The target was a DUF2141 domain-containing protein from Cytophagales.

Target sequence: MKQFKLIGIGILLIAFNSFAQEEKESINITLKIEGIKAQQGQLMIRVFNTNVNYPDQAFRDVIVDLKNEQSDIYKVENLPAGDYAIIIYQDLNSNNNIDIGMMGPEEPLGYSNNASNPYGPAPYESAKMSFQKDRMLTVTLK

Starting minibinder sequence: QIRSMRKVWEEQFEKRKVEVIKLLDKYNKNKDGDDDDDDENEEILKIIIKLLIYLYYFEKYYLQ

Predicted complex (target, then binder):
Amino acid sequence: MKQFKLIGIGILLIAFNSFAQEEKESINITLKIEGIKAQQGQLMIRVFNTNVNYPDQAFRDVIVDLKNEQSDIYKVENLPAGDYAIIIYQDLNSNNNIDIGMMGPEEPLGYSNNASNPYGPAPYESAKMSFQKDRMLTVTLK
Amino acid sequence: QIRSMRKVWEEQFEKRKVEVIKLLDKYNKNKDGDDDDDDENEEILKIIIKLLIYLYYFEKYYLQ
């Protein structure tokens, strides 16, 4: 009787841990993107999972050729659950670069969490959002 | 290859500093000239002020 109860408790704890791991294995982010100009060039969707690499090296990049695409809804699939900052810009001339002029960005640019900064990139902490399950957000390019 | 976004913003910061110096020199040369230069100097000053605002906030946020 006493030995059986101890074994049962051990089995339950193992099963609980397996359950928790499965629920948090991966998530999908659905992005509704506003402010795309004339469906030209390419969309650069840059997902950052740390402030150390921000804004230089993304954890995930999605590049969408807009000449063959008519959607304003895009997905970033199979991400580990966690915190992410997302930068989106429309690379109008497809040079794989954000064009910054003397008076600011020359290409439409937006951040997750409605982050903005007219004088430079929005800070990682301002753009950071928690993604513990599938989630949708709107990013407005300006 | 995706270019470093930090490097792009830092390059523009340096270009803005150079441009402010060039515009200040032009403003000062025009100040000694004829009255026709007054309208140009008004526009030059507007650009200088805007660039100085950009330089101030970029340095404050990103070059700590």

All structures and changes in binding described here were predicted by computer, and none was measured in the lab.

With the binder's glutamine 12 changed to histidine, lysine 15 to threonine, leucine 51 to asparagine and phenylalanine 58 to leucine, the target was predicted to be engaged less well than by the starting design. Gln12 had hydrogen-bonded to the backbone of target Ile100, and Lys15 had grazed target Met102. Leu51 had rested against the target's Met102 and Met103, and Phe58 against its Gly120. The mutant could not be placed reliably. A polar asparagine may suit those methionines poorly, but no mutation was isolated. The starting sequence remained the working design.

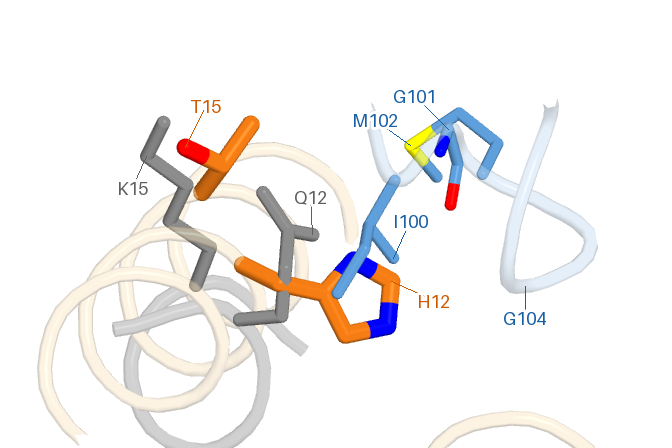
Glutamine 12 to histidine and lysine 15 to threonine, with old side chains in gray, new ones in orange, and target Ile100, Gly101 and Met102 in blue. These views use one predicted model apiece and draw its polar contacts as dashes; the text follows the consensus of the predictions, so the two can differ.

In terms of predicted binding, arginine 6 to proline, arginine 16 to histidine, isoleucine 47 to tyrosine and isoleucine 53 to valine made the binder inferior to the working design. Arg6 had formed a salt bridge with target Asp56, and Arg16 had hydrogen-bonded to the backbone of target Gly101 and Met102. Ile47 had brushed target Met103, while Ile53 lay against target Tyr119. The new arrangement was uncertain, although proline cannot form a salt bridge and histidine lacks arginine's reach.

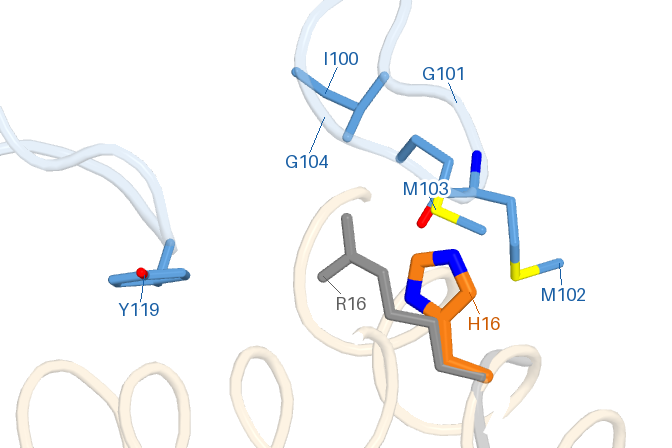
Arginine 16 to histidine, overlaid on the earlier design's pose, near target Gly101, Met102 and Met103.

Following mutation of isoleucine 2 to tyrosine and lysine 50 to tryptophan, predicted binding was reduced. Ile2, in the binder's opening loop, had nestled against Met44, Arg46 and Asp61 on the target's strands. Lys50, in the second helix, had leaned on target Met103. Either aromatic ring may have been too bulky, but there was no dependable model of the complex to show it.

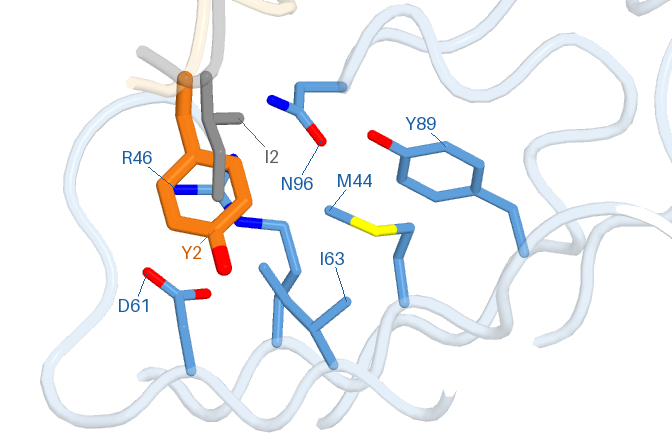
Isoleucine 2 to tyrosine, with target Met44, Arg46 and Asp61.

Glutamine 12 to leucine and isoleucine 53 to valine together had a neutral influence on predicted binding. Leu12 still touched target Ile100, but gave up the hydrogen bond to its backbone and the contact with target Gly101. Val53 stayed against target Tyr119. The hydrogen bond therefore seemed dispensable, or was offset by nonpolar contact. Neither mutation was kept.

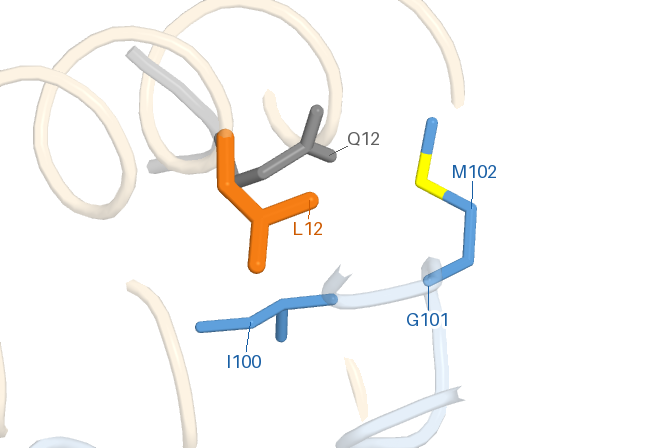
Glutamine 12 to leucine, beside target Ile100, Gly101 and Met102.

With isoleucine 2 to proline, leucine 51 to phenylalanine, isoleucine 53 to leucine and tyrosine 61 to lysine, the binder was predicted to hold the target less tightly. Tyr61 had lacked a steady partner, but the other residues had covered separate parts of the target: the strands around Met44, the Met102 and Met103 pair, and Tyr119. Their replacements were nonpolar but differently shaped, which may have spoiled the fit. The new contacts could not be established.

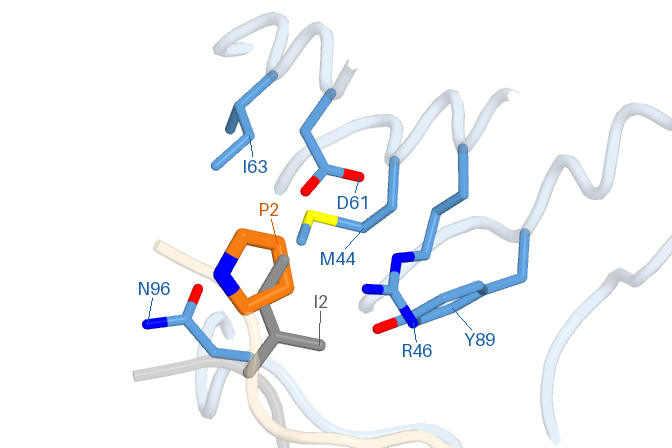
Isoleucine 2 to proline, with target Met44, Arg46 and Asp61.

With isoleucine 2 to valine and arginine 16 to valine in place, the modelled binder engaged the target less well than the working design did. Its position on the target was unresolved. At position 2, valine trimmed just one carbon from the side chain facing target Met44. At position 16, it removed the long hydrogen-bond donor that had reached the backbone of target Gly101 and Met102. The second was the larger chemical change, though either could have mattered.

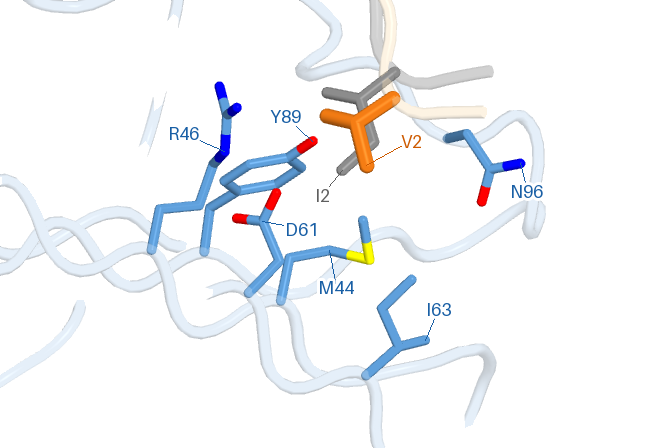
Isoleucine 2 to valine, near target Met44, Arg46 and Asp61.

Glutamine 1 to alanine, methionine 5 to glutamate, arginine 6 to histidine and lysine 50 to leucine gave a binder expected to be inferior to the working design. Gln1 had only skimmed target Asn96, whereas Met5 had sat among the target's nonpolar Pro55, Ile87 and Ile98. No trustworthy complex emerged, but burying a charged glutamate there would probably be costly. The design also gave up Arg6's salt bridge to target Asp56 and altered the side chain resting on target Met103.

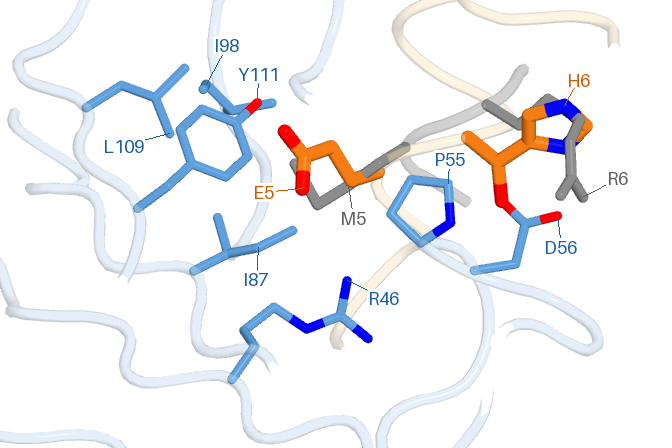
Methionine 5 to glutamate and arginine 6 to histidine, with target Pro55, Asp56, Ile87 and Ile98.

Following isoleucine 2 to threonine and arginine 16 to asparagine, computed binding was essentially unaltered. Smaller polar residues replaced the isoleucine on the target's strands and the arginine at its Gly101 and Met102. Since the mutant could not be positioned with confidence, the tie was doubtful and the contacts could not explain it. The working design stayed as it was.

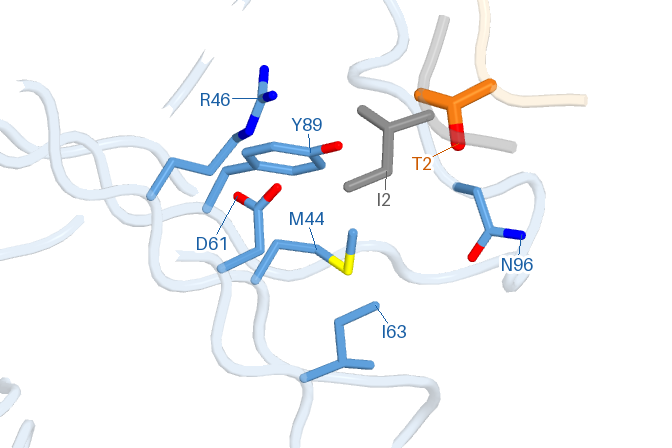
Isoleucine 2 to threonine, beside target Met44, Arg46 and Asp61.

Methionine 5 to aspartate and tryptophan 9 to leucine, both in the binder's first helix, disfavored binding in the prediction. Trp9 had spread its broad ring across target Ile100, Pro105, Gly120 and Pro121, bridging two stretches of loop. Leucine was probably too small to do the same, while aspartate brought a charge to Met5's nonpolar site. Both explanations were inferences, as the new geometry was unreliable.

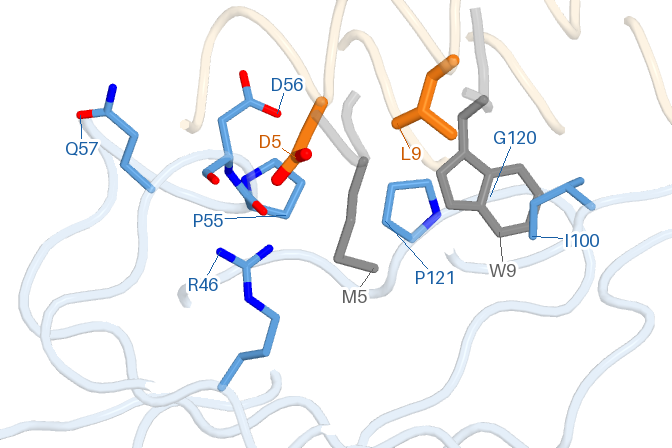
Methionine 5 to aspartate and tryptophan 9 to leucine, overlaid on the earlier design's pose, with target Pro55, Ile100, Gly120 and Pro121.

With isoleucine 2 to aspartate and methionine 5 to leucine, the modelled binder appeared to bind less tightly. Aspartate may have been repelled by target Asp61, which Ile2 had touched. Leucine kept position 5 nonpolar, but its branched side chain might not fit between target Pro55, Ile87 and Ile98 as flexible methionine had. Without a credible placement, neither idea could be checked.

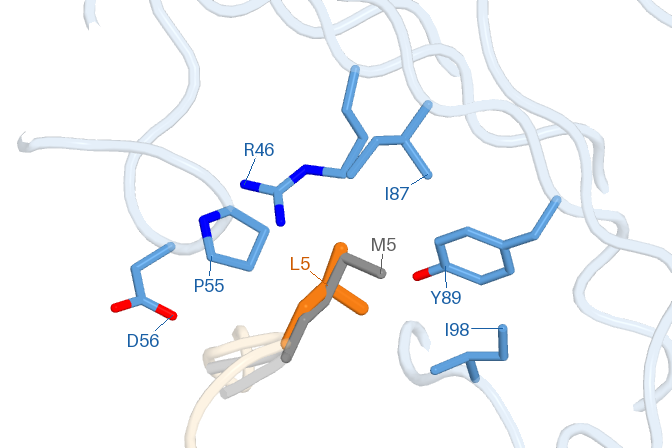
Methionine 5 to leucine, with target Pro55, Ile87 and Ile98.

With arginine 6 to serine, glutamine 12 to lysine, glutamate 19 to methionine and tyrosine 61 to glutamine in place, the target was predicted to be engaged better than by the working design. Ser6 hydrogen-bonded to target Asp56 through both backbone and side chain, so the lost salt bridge was evidently not essential. Lys12 kept the bond to the backbone of target Ile100 and also reached target Met102, for which Met19 offered a greasier neighbor than glutamate had. Gln61 gained a hydrogen bond to target Asn117, and the binder's Trp9 picked up target Tyr119. The credit could not be divided, and all four mutations entered the working design.

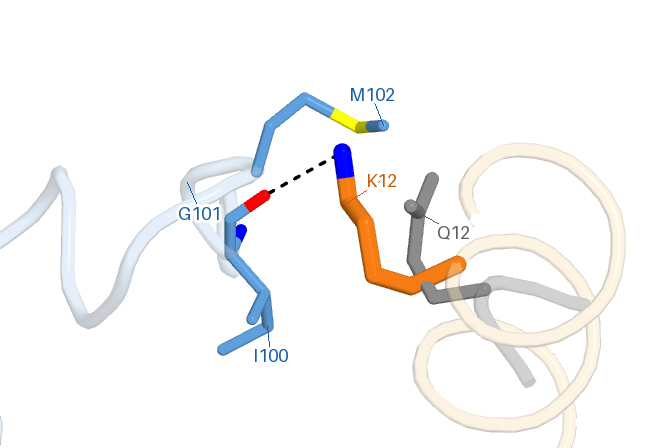
Glutamine 12 to lysine, beside target Ile100, Gly101 and Met102.

In terms of predicted binding, valine 8 to leucine and isoleucine 53 to glutamate made the binder superior to this new working design. Val8 had by then been resting on target Ile98, and the longer leucine met target Asn97 instead. Glu53 stayed against target Tyr119 and added a hydrogen bond, plausibly because a carboxylate pairs well with a tyrosine hydroxyl. The binder's opening loop also adjusted, gaining contacts with target Asn97 and Asp56 while losing others with target Asn96 and Asp61, and its Trp9 regained target Pro105. Both mutations were carried forward.

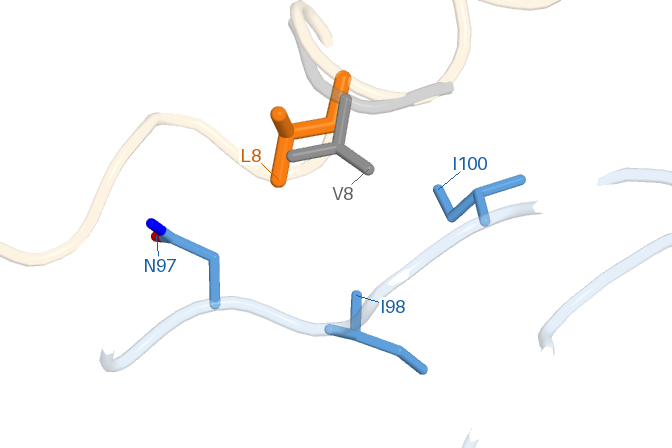
Valine 8 to leucine, with target Asn97, Ile98 and Ile100.

Following lysine 12 to alanine and glutamate 53 to aspartate, predicted binding was about the same. Ala12 touched only target Ile100 and no longer hydrogen-bonded to it, which again suggested that this bond mattered little. Asp53, although shorter than glutamate, preserved both the packing and the hydrogen bond with target Tyr119. The working design retained Lys12 and Glu53.

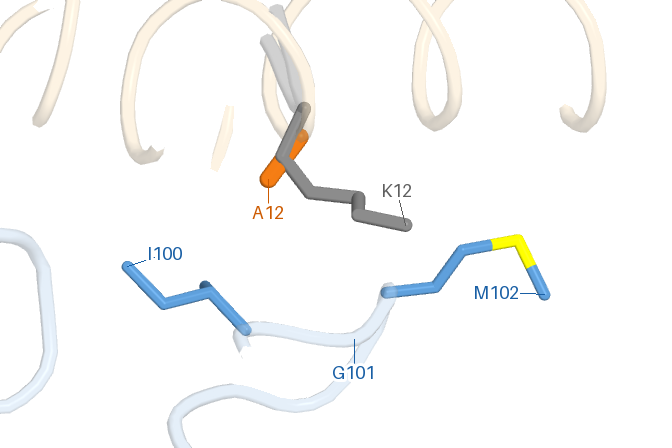
Lysine 12 to alanine, near target Ile100, Gly101 and Met102.

Tyrosine 54 to lysine and glutamine 61 to arginine, in the binder's second helix, strongly disfavored predicted binding. Like tyrosine, Lys54 lay against target Met103 and Tyr119 and bonded to the Met103 backbone, and it even added a bond to the backbone of target Pro118. Arg61 lost the hydrogen bond to target Asn117, and the binder's Ser4 stopped packing against target Asp56. These contacts hardly explained so large a drop. Perhaps a rigid ring filled the space at position 54 better than a flexible, charged chain.

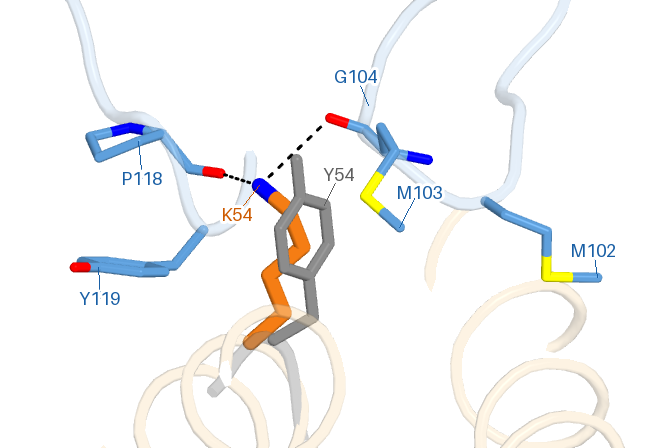
Tyrosine 54 to lysine, with target Met103, Pro118 and Tyr119.

With tyrosine 57 to glutamate and tyrosine 62 to phenylalanine, the binder was predicted to bind more tightly. Glu57 lay against target Tyr119, as the tyrosine had. Phe62 kept a ring on target Gly120 and Pro121 but, lacking the hydroxyl, lost the hydrogen bonds to target Asn117 and the Pro121 backbone. The contacts did not account for the gain, though such bonds do not always repay the cost of taking a hydroxyl out of water. Both mutations joined the working design.

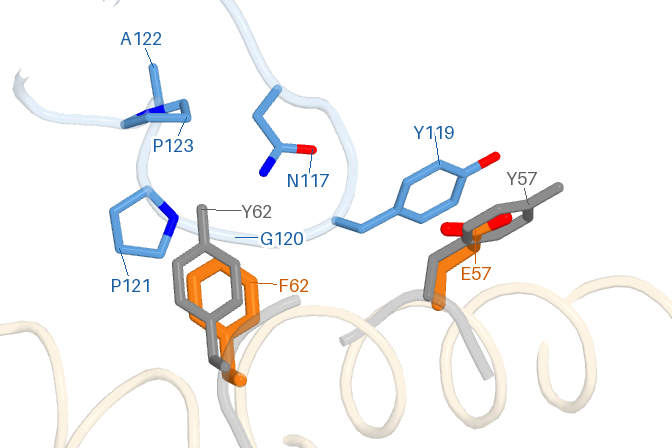
Tyrosine 62 to phenylalanine and tyrosine 57 to glutamate, with target Asn117, Tyr119, Gly120 and Pro121.

With arginine 16 to valine and tyrosine 54 to alanine in place, predicted engagement of the target was far worse than for the working design. The original side chains had gripped one target loop from both helices, Arg16 bonding to its backbone at Gly101 and Met102, and Tyr54 at Met103. Neither new side chain could hydrogen-bond, and alanine also removed the ring that had met target Tyr119. The mutant had no well-defined position, which was consistent with losing that grip.

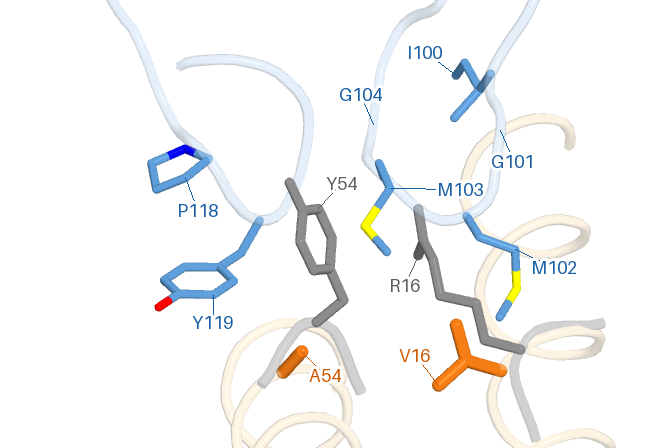
Tyrosine 54 to alanine and arginine 16 to valine, with target Gly101, Met102, Met103 and Tyr119.

Glutamine 1 to serine and aspartate 37 to threonine left the binder on par with the working design in computed binding. Ser1, like glutamine, only brushed target Asn96 and Asn97, and the binder's loop position 37 had no lasting contact with the target in either form. Both sites seemed peripheral, and neither mutation was adopted.

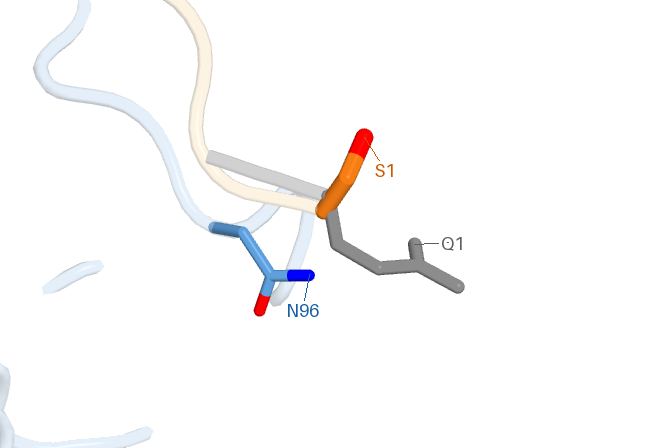
Glutamine 1 to serine, near target Asn96.

Following glutamine 1 to threonine, arginine 3 to asparagine, arginine 16 to glutamine and isoleucine 47 to leucine, predicted binding was reduced. Thr1 remained marginal, Asn3 preserved the contacts with target Asn97, and Leu47 settled more fully against target Met103. Gln16, however, bonded to the target backbone only at Met102, letting go of Gly101. The binder also lost Lys12's bond to target Ile100, and the packing of Ser4 and Trp9 against target Asp56 and Tyr119, respectively. The shorter side chain at position 16 was a plausible but unproven cause.

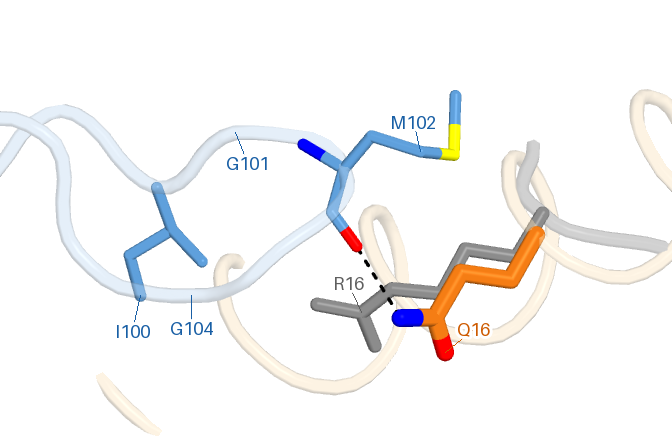
Arginine 16 to glutamine, beside target Ile100, Gly101 and Met102.

The best design overall combined arginine 6 to serine, valine 8 to leucine, glutamine 12 to lysine, glutamate 19 to methionine, isoleucine 53 to glutamate, tyrosine 57 to glutamate, tyrosine 61 to glutamine and tyrosine 62 to phenylalanine. It was predicted to bind far better than the starting design, and its interface was modelled with confidence.

Final sequence: QIRSMSKLWEEKFEKRKVMVIKLLDKYNKNKDGDDDDDDENEEILKIIIKLLEYLYEFEKQFLQ

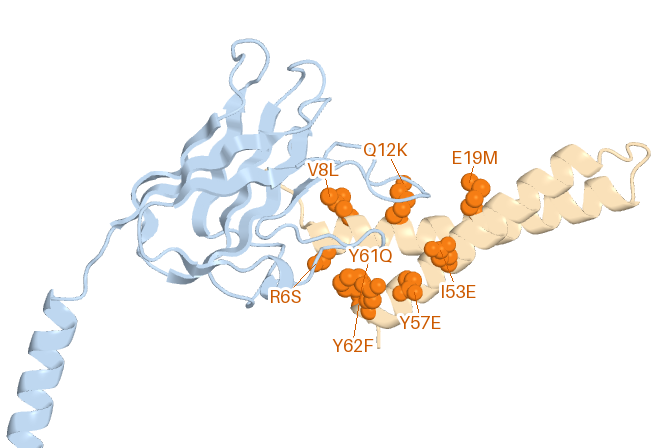
The whole final complex, with the target in pale blue, the binder in pale orange, and side chains that differ from the start as orange spheres.

Because mutations always came in groups, the preferences of single positions remained inferences. Near the start of the binder, the predictions favored isoleucine at position 2 against target Met44 and Arg46, methionine at 5 among target Pro55, Ile87 and Ile98, and hydrogen-bonding serines at 4 and 6 for target Asp56. Leucine at 8 met target Asn97, and a broad tryptophan at 9 spanned the target's loops.

Around target Gly101 to Met103, the predictions favored arginine at binder position 16 and tyrosine at 54 to bond with the backbone, with nonpolar residues at 19 and 51 against the methionines. Along target Asn117 to Pro121, they favored acidic binder residues at 53 and 57 beside Tyr119, glutamine at 61 for Asn117, and phenylalanine at 62 over Gly120 and Pro121.

Binder positions 1, 12 and 37 appeared tolerant of change. The predictions argued against a negative charge at 5, a smaller residue at 9, and replacing Ile2 or Arg16, which at best gave a doubtful tie. Above all, they favored keeping the binder's Tyr54, since the two designs that replaced it showed the steepest predicted losses in binding.